Interviewer: The target is a response regulator receiver protein from Hirschia: MRVTNLNAVDVLIYSRHKNLVHLEKTALHSFGVKRIESVGELQNLKEAVRHNYRDIIIINHAPGLPIAPLVEAVRSETHASNPYGAVLLMTATPSQRVVREAVQAGVDGVMALPFTGNDLWRQIVNLVNQNRAFVRTENYFGPCRRRLQNIKYNGAERRDDAA

The starting nanobody is: QVQLVESGGGSVQPGESLRLSCQASGRTFSSYIMAWYRQAPGKQRELVARIAGDGLADYGDSAWGRFTISRDNTRNTVYLQMTSLNVEDTAVYYCNGLSFTIGADLTISNYWGRGTQVTVSS

A model of the two together, with the target as the first chain:
Amino acid sequence: MRVTNLNAVDVLIYSRHKNLVHLEKTALHSFGVKRIESVGELQNLKEAVRHNYRDIIIINHAPGLPIAPLVEAVRSETHASNPYGAVLLMTATPSQRVVREAVQAGVDGVMALPFTGNDLWRQIVNLVNQNRAFVRTENYFGPCRRRLQNIKYNGAERRDDAA
Amino acid sequence: QVQLVESGGGSVQPGESLRLSCQASGRTFSSYIMAWYRQAPGKQRELVARIAGDGLADYGDSAWGRFTISRDNTRNTVYLQMTSLNVEDTAVYYCNGLSFTIGADLTISNYWGRGTQVTVSS
Repeated sequence: MRVTNLNAVDVLIYSRHKNLVHLEKTALHSFGVKRIESVGELQNLKEAVRHNYRDIIIINHAPGLPIAPLVEAVRSETHASNPYGAVLLMTATPSQRVVREAVQAGVDGVMALPFTGNDLWRQIVNLVNQNRAFVRTENYFGPCRRRLQNIKYNGAERRDDAA
Repeated sequence: QVQLVESGGGSVQPGESLRLSCQASGRTFSSYIMAWYRQAPGKQRELVARIAGDGLADYGDSAWGRFTISRDNTRNTVYLQMTSLNVEDTAVYYCNGLSFTIGADLTISNYWGRGTQVTVSS
């Protein structure tokens, strides 16, 4: 199924930076996304995923921000309304370390700033339409991390085949 | 400044086909997400189809299976091939071009054509 109704998609933004949130909301509104909320603290993130069914969770990365606790809050089967929500990390510093941390935490995708409307559109369509296999272990619940290349891979890798 | 000019509209009978074209001015056509919207009398404007610069397309519910969007980046043109038309497809069809980059600031361009009338009647 192709994505055809973005006004029904619920987007939650976690960000410590209000200006970037404003830019992201304006861009998402231009695609027709009407349901956008933002939070800036972990406790507010937990409440936001509990009370509403979130289709996409955008995390605005910042240096020193631990990614795993945020993703764990989204993946909480006991507290989140949709623990299968698509998690997208936005970062100005897409180093090998940041990408590895994001993959280990179980994000569904990573986008480097700056990005274009074509880049964002492709990510949204892929996240909404793809059949994401989830894995449950003693210490992990989230998408199969093999899709983002094996964790044994030593280089940073993004799949951006259209430019 | 980008200008969008639609063509190919007209009157047809149910079951017939039409091909709409939208010619865009400008040098960065491939950076635009191109779309067709339509508005019937008394209804809200609705998305018909959308196509990214690399050709990834999606469709509104009313168009799925019957309409095909395509683009030619070398000619700055987007097309809508409409088949199996019915009376409910009667509307003004609008071409739309959207481009943005988000980083330190948002750069956004959002352009609309004047529309082309499609009328389906027996």

Designer: Every structure and outcome here is a computed view of the interface, with nothing measured in a lab.

Interviewer: Numbering sequentially along each chain, the first trial changes binder Ser30 to Leu, Ser31 to Thr and Gly53 to Thr. What happens?

Designer: All three original residues make backbone hydrogen bonds to target Asn118. The variant is predicted to bind far worse and has no reliable pose. Larger side chains may crowd Asn118, though no single edit can be blamed.

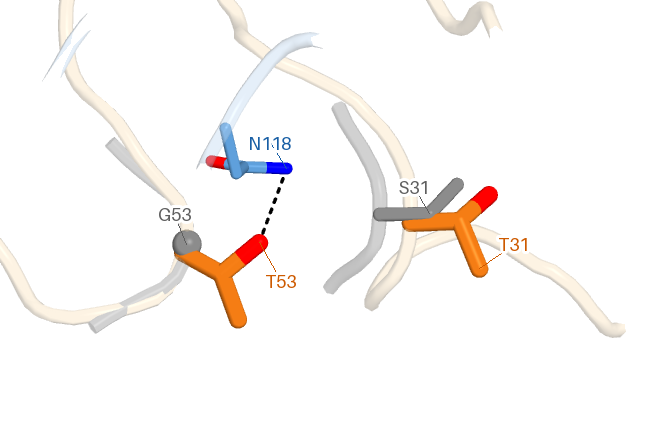
Binder Gly53 to Thr and Ser31 to Thr near target Asn118, with old side chains gray, new ones orange and target residues blue. Each close-up shows one of several predicted models, with close polar atoms joined by dashes; the discussion ignores those that don't recur across predictions.

Interviewer: What about binder Ala57 to Val and Tyr59 to Arg?

Designer: Ala57 grazes target Arg2, and Tyr59 grazes target Val3 and Thr4. The modelled interface deteriorates. Neither replacement keeps a steady contact, so these light touches may matter.

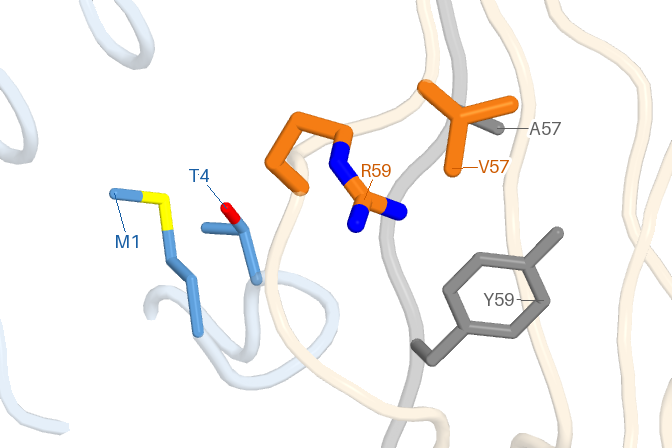
Binder Ala57 to Val and Tyr59 to Arg, with target Met1 and Thr4.

Interviewer: And Phe100 to Gln with Asp105 to Leu, in the binder's CDR3 loop?

Designer: Phe100 nestles among target Ala27, Phe31, Thr116, Gly117 and Leu120, its backbone hydrogen-bonded to that of Gly117. Asp105 brushes target Leu23. This comes out far behind in the prediction, without a dependable pose. Polar glutamine probably suits that largely hydrophobic pocket poorly.

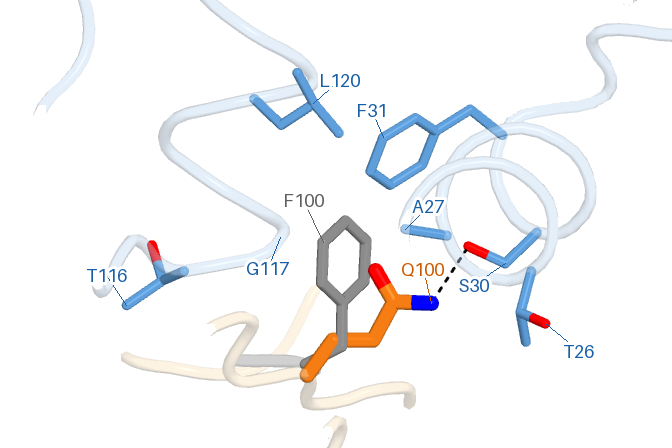
Binder Phe100 to Gln among target Ala27, Phe31 and Leu120.

Interviewer: How do binder Asp58 to Asn, Tyr59 to Phe and Leu106 to Phe fare?

Designer: Asp58 rests against target Val3 and Trp121, Tyr59 skims Val3 and Thr4, and Leu106 lies on target Leu23 and Thr26. Predicted binding is worse. Asn58 meets target Thr4 and Trp121, Phe59 grazes Thr4 and Asn5, and Phe106 keeps the same partners. These small shifts don't explain the decline.

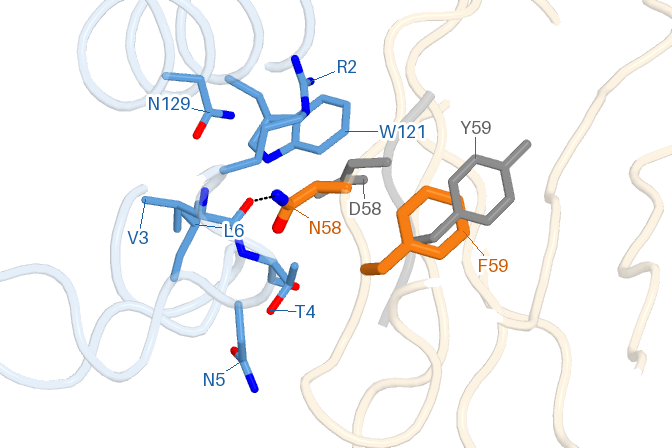
Binder Asp58 to Asn and Tyr59 to Phe, with target Val3, Thr4, Asn5 and Trp121.

Interviewer: What follows from binder Asp54 to Val and Phe100 to Leu?

Designer: Asp54 just reaches target Arg122, while Phe100 fills the pocket beside target Phe31. The modelled interface deteriorates sharply, and the binder's placement becomes uncertain. Leucine may be unable to replace a broad, flat ring, but losing the acid near Arg122 could also contribute.

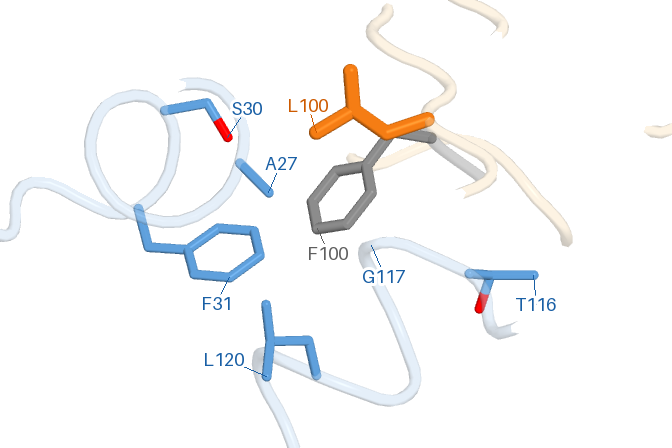
Binder Phe100 to Leu among target Ala27, Phe31 and Leu120.

Interviewer: And binder Arg50 to Glu alone?

Designer: Arg50 leans on target Trp121. The variant is predicted to bind far worse, with no trustworthy pose. Arginine's long, positive side chain probably suits the tryptophan ring better than a shorter, negative one.

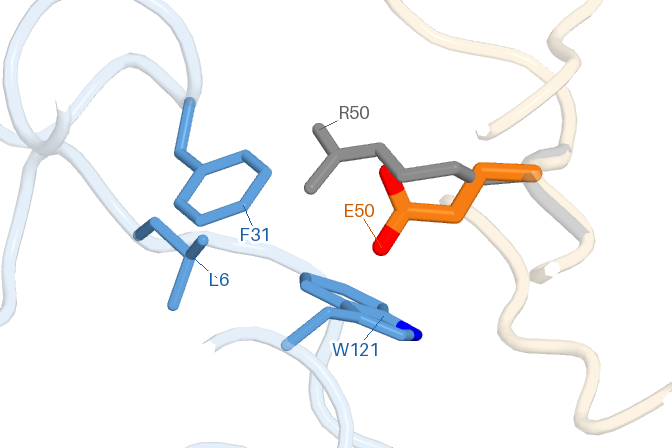
Binder Arg50 to Glu, laid onto the earlier design's pose, with target Leu6, Phe31 and Trp121.

Interviewer: What about binder Ile102 to Val and Asn110 to Asp?

Designer: Ile102 touches target Leu23, Glu24 and Phe115, pairing backbones with Phe115. Asn110 has no steady partner. This trial comes out behind in the prediction. Val102 keeps its hydrogen bond and packing with Phe115 but loses the other partners, while Asp110 stays unengaged. Valine's shorter reach is a likely cause.

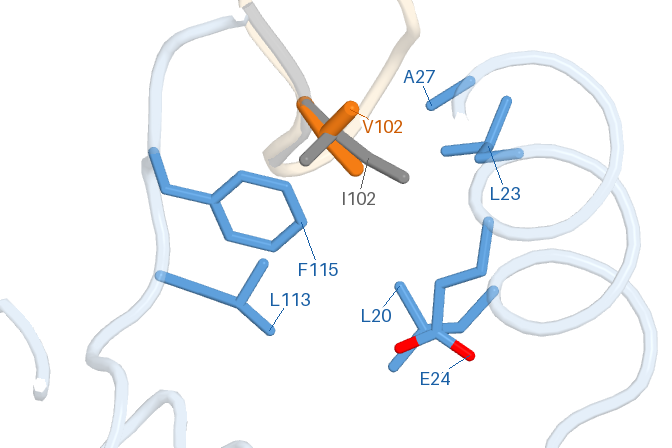
Binder Ile102 to Val, with target Leu23, Glu24 and Phe115.

Interviewer: And binder Asp105 to Ser alone?

Designer: Asp105 only brushes target Leu23. The variant is predicted to bind better and becomes the best design so far. Serine makes the same light touch, so contacts don't explain the gain. Removing a charge beside a hydrophobic residue may help.

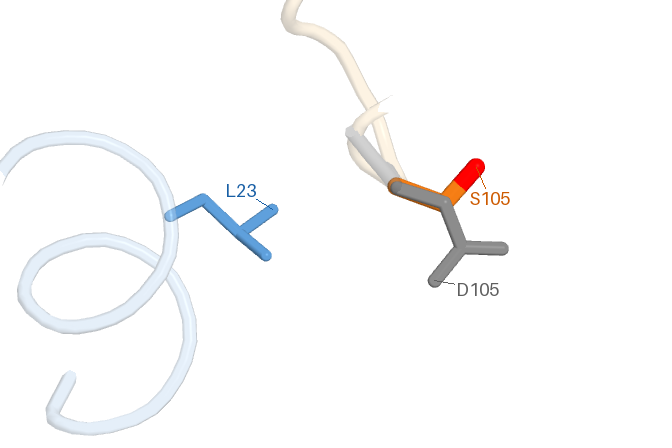
Binder Asp105 to Ser beside target Leu23.

Interviewer: On that design, what do Tyr59 to Glu, Gly103 to Lys and Leu106 to Ile do?

Designer: Tyr59 grazes target Val3, Gly103 skims target Leu20, Leu23, Leu113 and Pro114, and Leu106 lies on Leu23 and Thr26. The modelled interface deteriorates. Glu59 brushes target Thr4, Lys103 rests on Pro114, and Ile106 adds target Ala27. However, binder Arg50 loses a hydrogen bond to the backbone of target Phe31, which may outweigh the added packing.

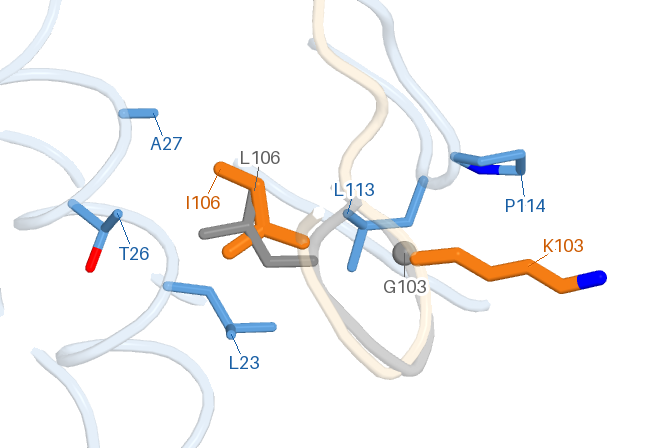
Binder Leu106 to Ile and Gly103 to Lys, with target Leu23, Thr26, Ala27 and Pro114.

Interviewer: How about binder Leu56 to Ile and Asp58 to Leu?

Designer: Leu56 touches target Arg122 and Val125. Asp58 contacts target Val3, Thr4 and Trp121, hydrogen-bonding to Thr4's backbone. The pair comes out ahead in the prediction and is carried forward. Ile56 adds packing and a backbone hydrogen bond to Trp121, and Leu58 lies against target Leu6 and Trp121. Binder Arg50 now rests on target Phe31, while binder Asp61 and Trp64 engage Thr4. Better hydrophobic cover around Trp121 may be the reason, though neither edit is isolated.

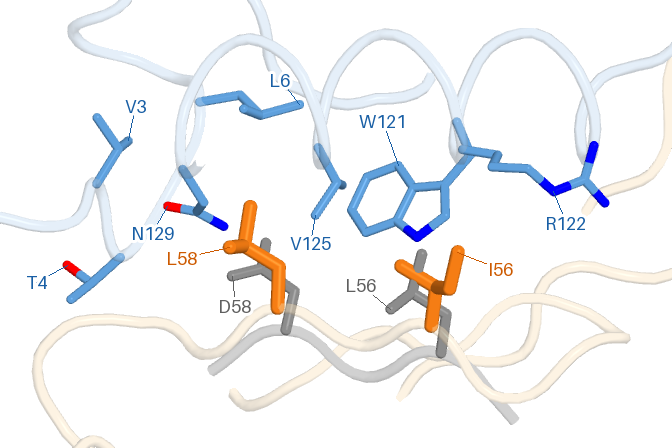
Binder Asp58 to Leu and Leu56 to Ile, with target Leu6, Trp121, Arg122 and Val125.

Interviewer: What happens with binder Ile33 to Tyr, Tyr59 to His and Ser105 to Tyr?

Designer: Ile33 sits against target Phe31, Gly117 and Asn118. Tyr59 grazes target Thr4 and Asn5, and Ser105 grazes Leu23. Predicted binding is far worse than for the best design so far, and no convincing pose emerges. Tyrosine may be too large at position 33, but the other edits cloud that reading.

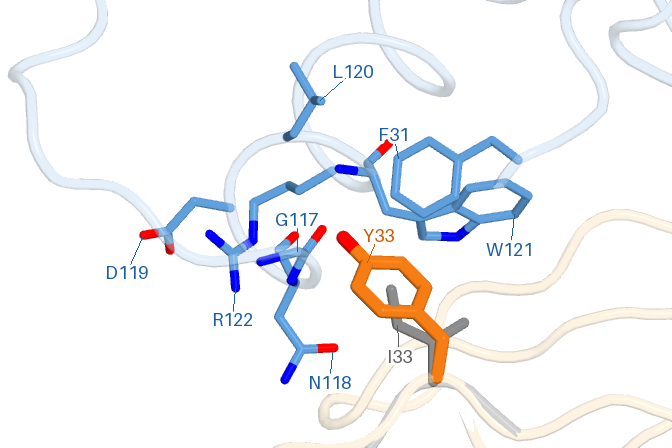
Binder Ile33 to Tyr, laid onto the earlier design's pose, with target Phe31, Gly117, Asn118 and Trp121.

Interviewer: And binder Ser30 to Gly with Phe100 to Val?

Designer: Ser30 has its backbone hydrogen bond to target Asn118, and Phe100 occupies the pocket by target Phe31 and Leu120. The variant falls far behind in the prediction, with no settled pose. Valine probably underfills the pocket, and glycine may loosen the CDR1 loop.

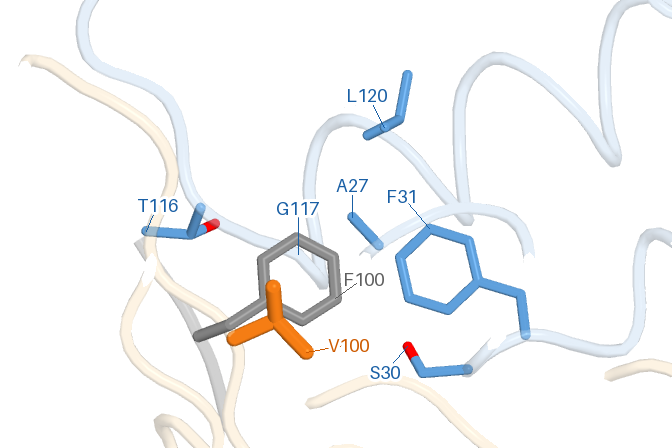
Binder Phe100 to Val among target Ala27, Phe31 and Leu120.

Interviewer: What about binder Ser105 to Gly and Ser109 to Asn?

Designer: Ser105 brushes target Leu23, and Ser109 has no stable contact. This is predicted to bind worse. Contacts at both positions are unchanged, but binder Ile102 loses target Glu24, while binder Arg50 gains a hydrogen bond to the backbone of target Ser30. Glycine may make CDR3 too flexible.

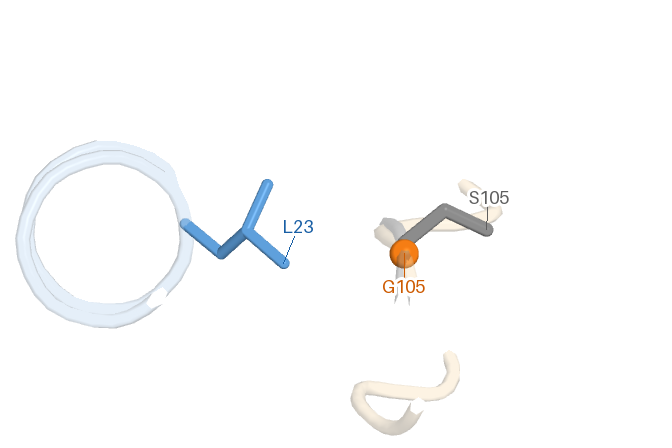
Binder Ser105 to Gly beside target Leu23.

Interviewer: How do binder Ser31 to Asp, Tyr32 to Val and Ile56 to Thr fare?

Designer: Ser31 makes a backbone hydrogen bond to target Asn118, which Tyr32 grazes. Ile56 makes one to target Trp121 and touches Trp121, Arg122 and Val125. The modelled interface improves, and all three edits are kept. Both bonds persist, Val32 still grazes Asn118, and Thr56 lets go of Arg122. Binder Leu106 gains target Ala27 and binder Ile108 gains target Thr26, although Arg50 loses its contacts with target Phe31. The binder may settle with CDR3 closer, but no single edit earns the credit.

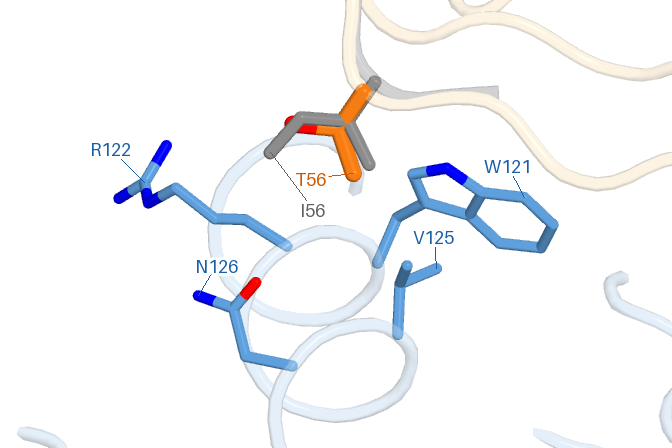
Binder Ile56 to Thr, with target Trp121, Arg122 and Val125.

Interviewer: And binder Leu98 to Asn alone?

Designer: Leu98 rests on target Ser30 and Phe31. The variant is predicted to bind far worse and cannot be placed reliably. A polar amide is probably a poor substitute for leucine against that aromatic ring.

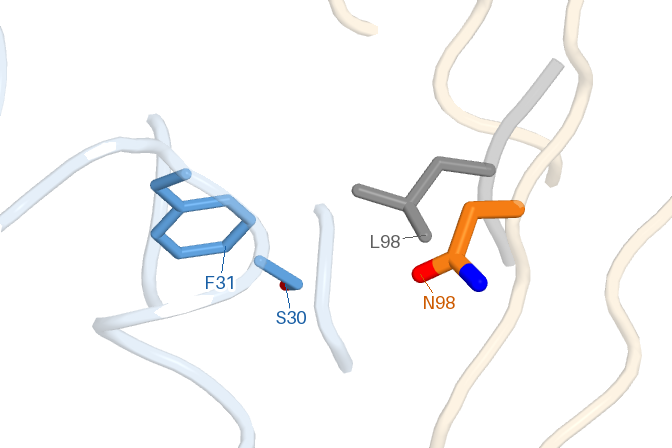
Binder Leu98 to Asn, with target Ser30 and Phe31.

Interviewer: Which design is best overall?

Designer: The one carrying Ser31 to Asp, Tyr32 to Val, Leu56 to Thr by way of Ile, Asp58 to Leu and Asp105 to Ser. It is predicted to bind far better than the start, with a confidently modelled interface.

Its sequence is: QVQLVESGGGSVQPGESLRLSCQASGRTFSDVIMAWYRQAPGKQRELVARIAGDGTALYGDSAWGRFTISRDNTRNTVYLQMTSLNVEDTAVYYCNGLSFTIGASLTISNYWGRGTQVTVSS

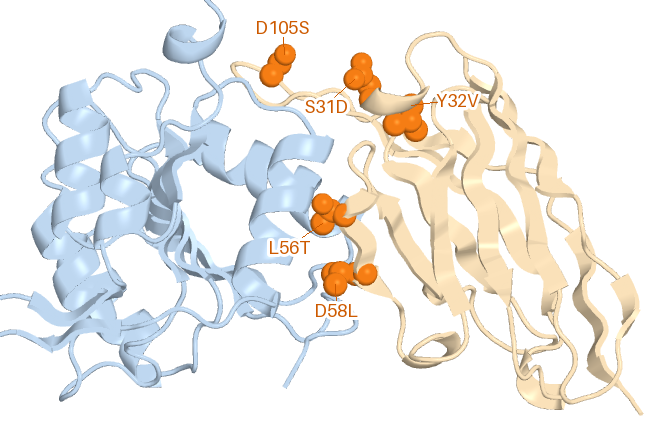
The whole final complex, with the target pale blue, the binder pale orange and side chains that differ from the start as orange spheres.

Interviewer: What does this target want from a binder?

Designer: The predictions favor a hydrophobic CDR3: Leu98 against target Phe31, aromatic Phe100 in the neighboring pocket, and Ile102 and Leu106 over target Leu23. Backbone hydrogen bonds tie binder positions 100 and 102 to target Gly117 and Phe115, and positions 30, 31 and 53 to target Asn118, where small side chains seem to fit.

Around target Trp121, they favor binder Arg50, Ala52, a beta-branched residue at 56 and leucine at 58. In the final model, binder Asp54 also forms a salt bridge with target Arg122, and framework Asp61 and Trp64 hold target Thr4. At binder position 105, small, neutral serine does best.

They disfavor an acid at binder position 50 and a polar amide at 98. Replacing Phe100 or Tyr59, shortening Ile102 and enlarging Ile33 also look unfavorable, though those edits only appear alongside others.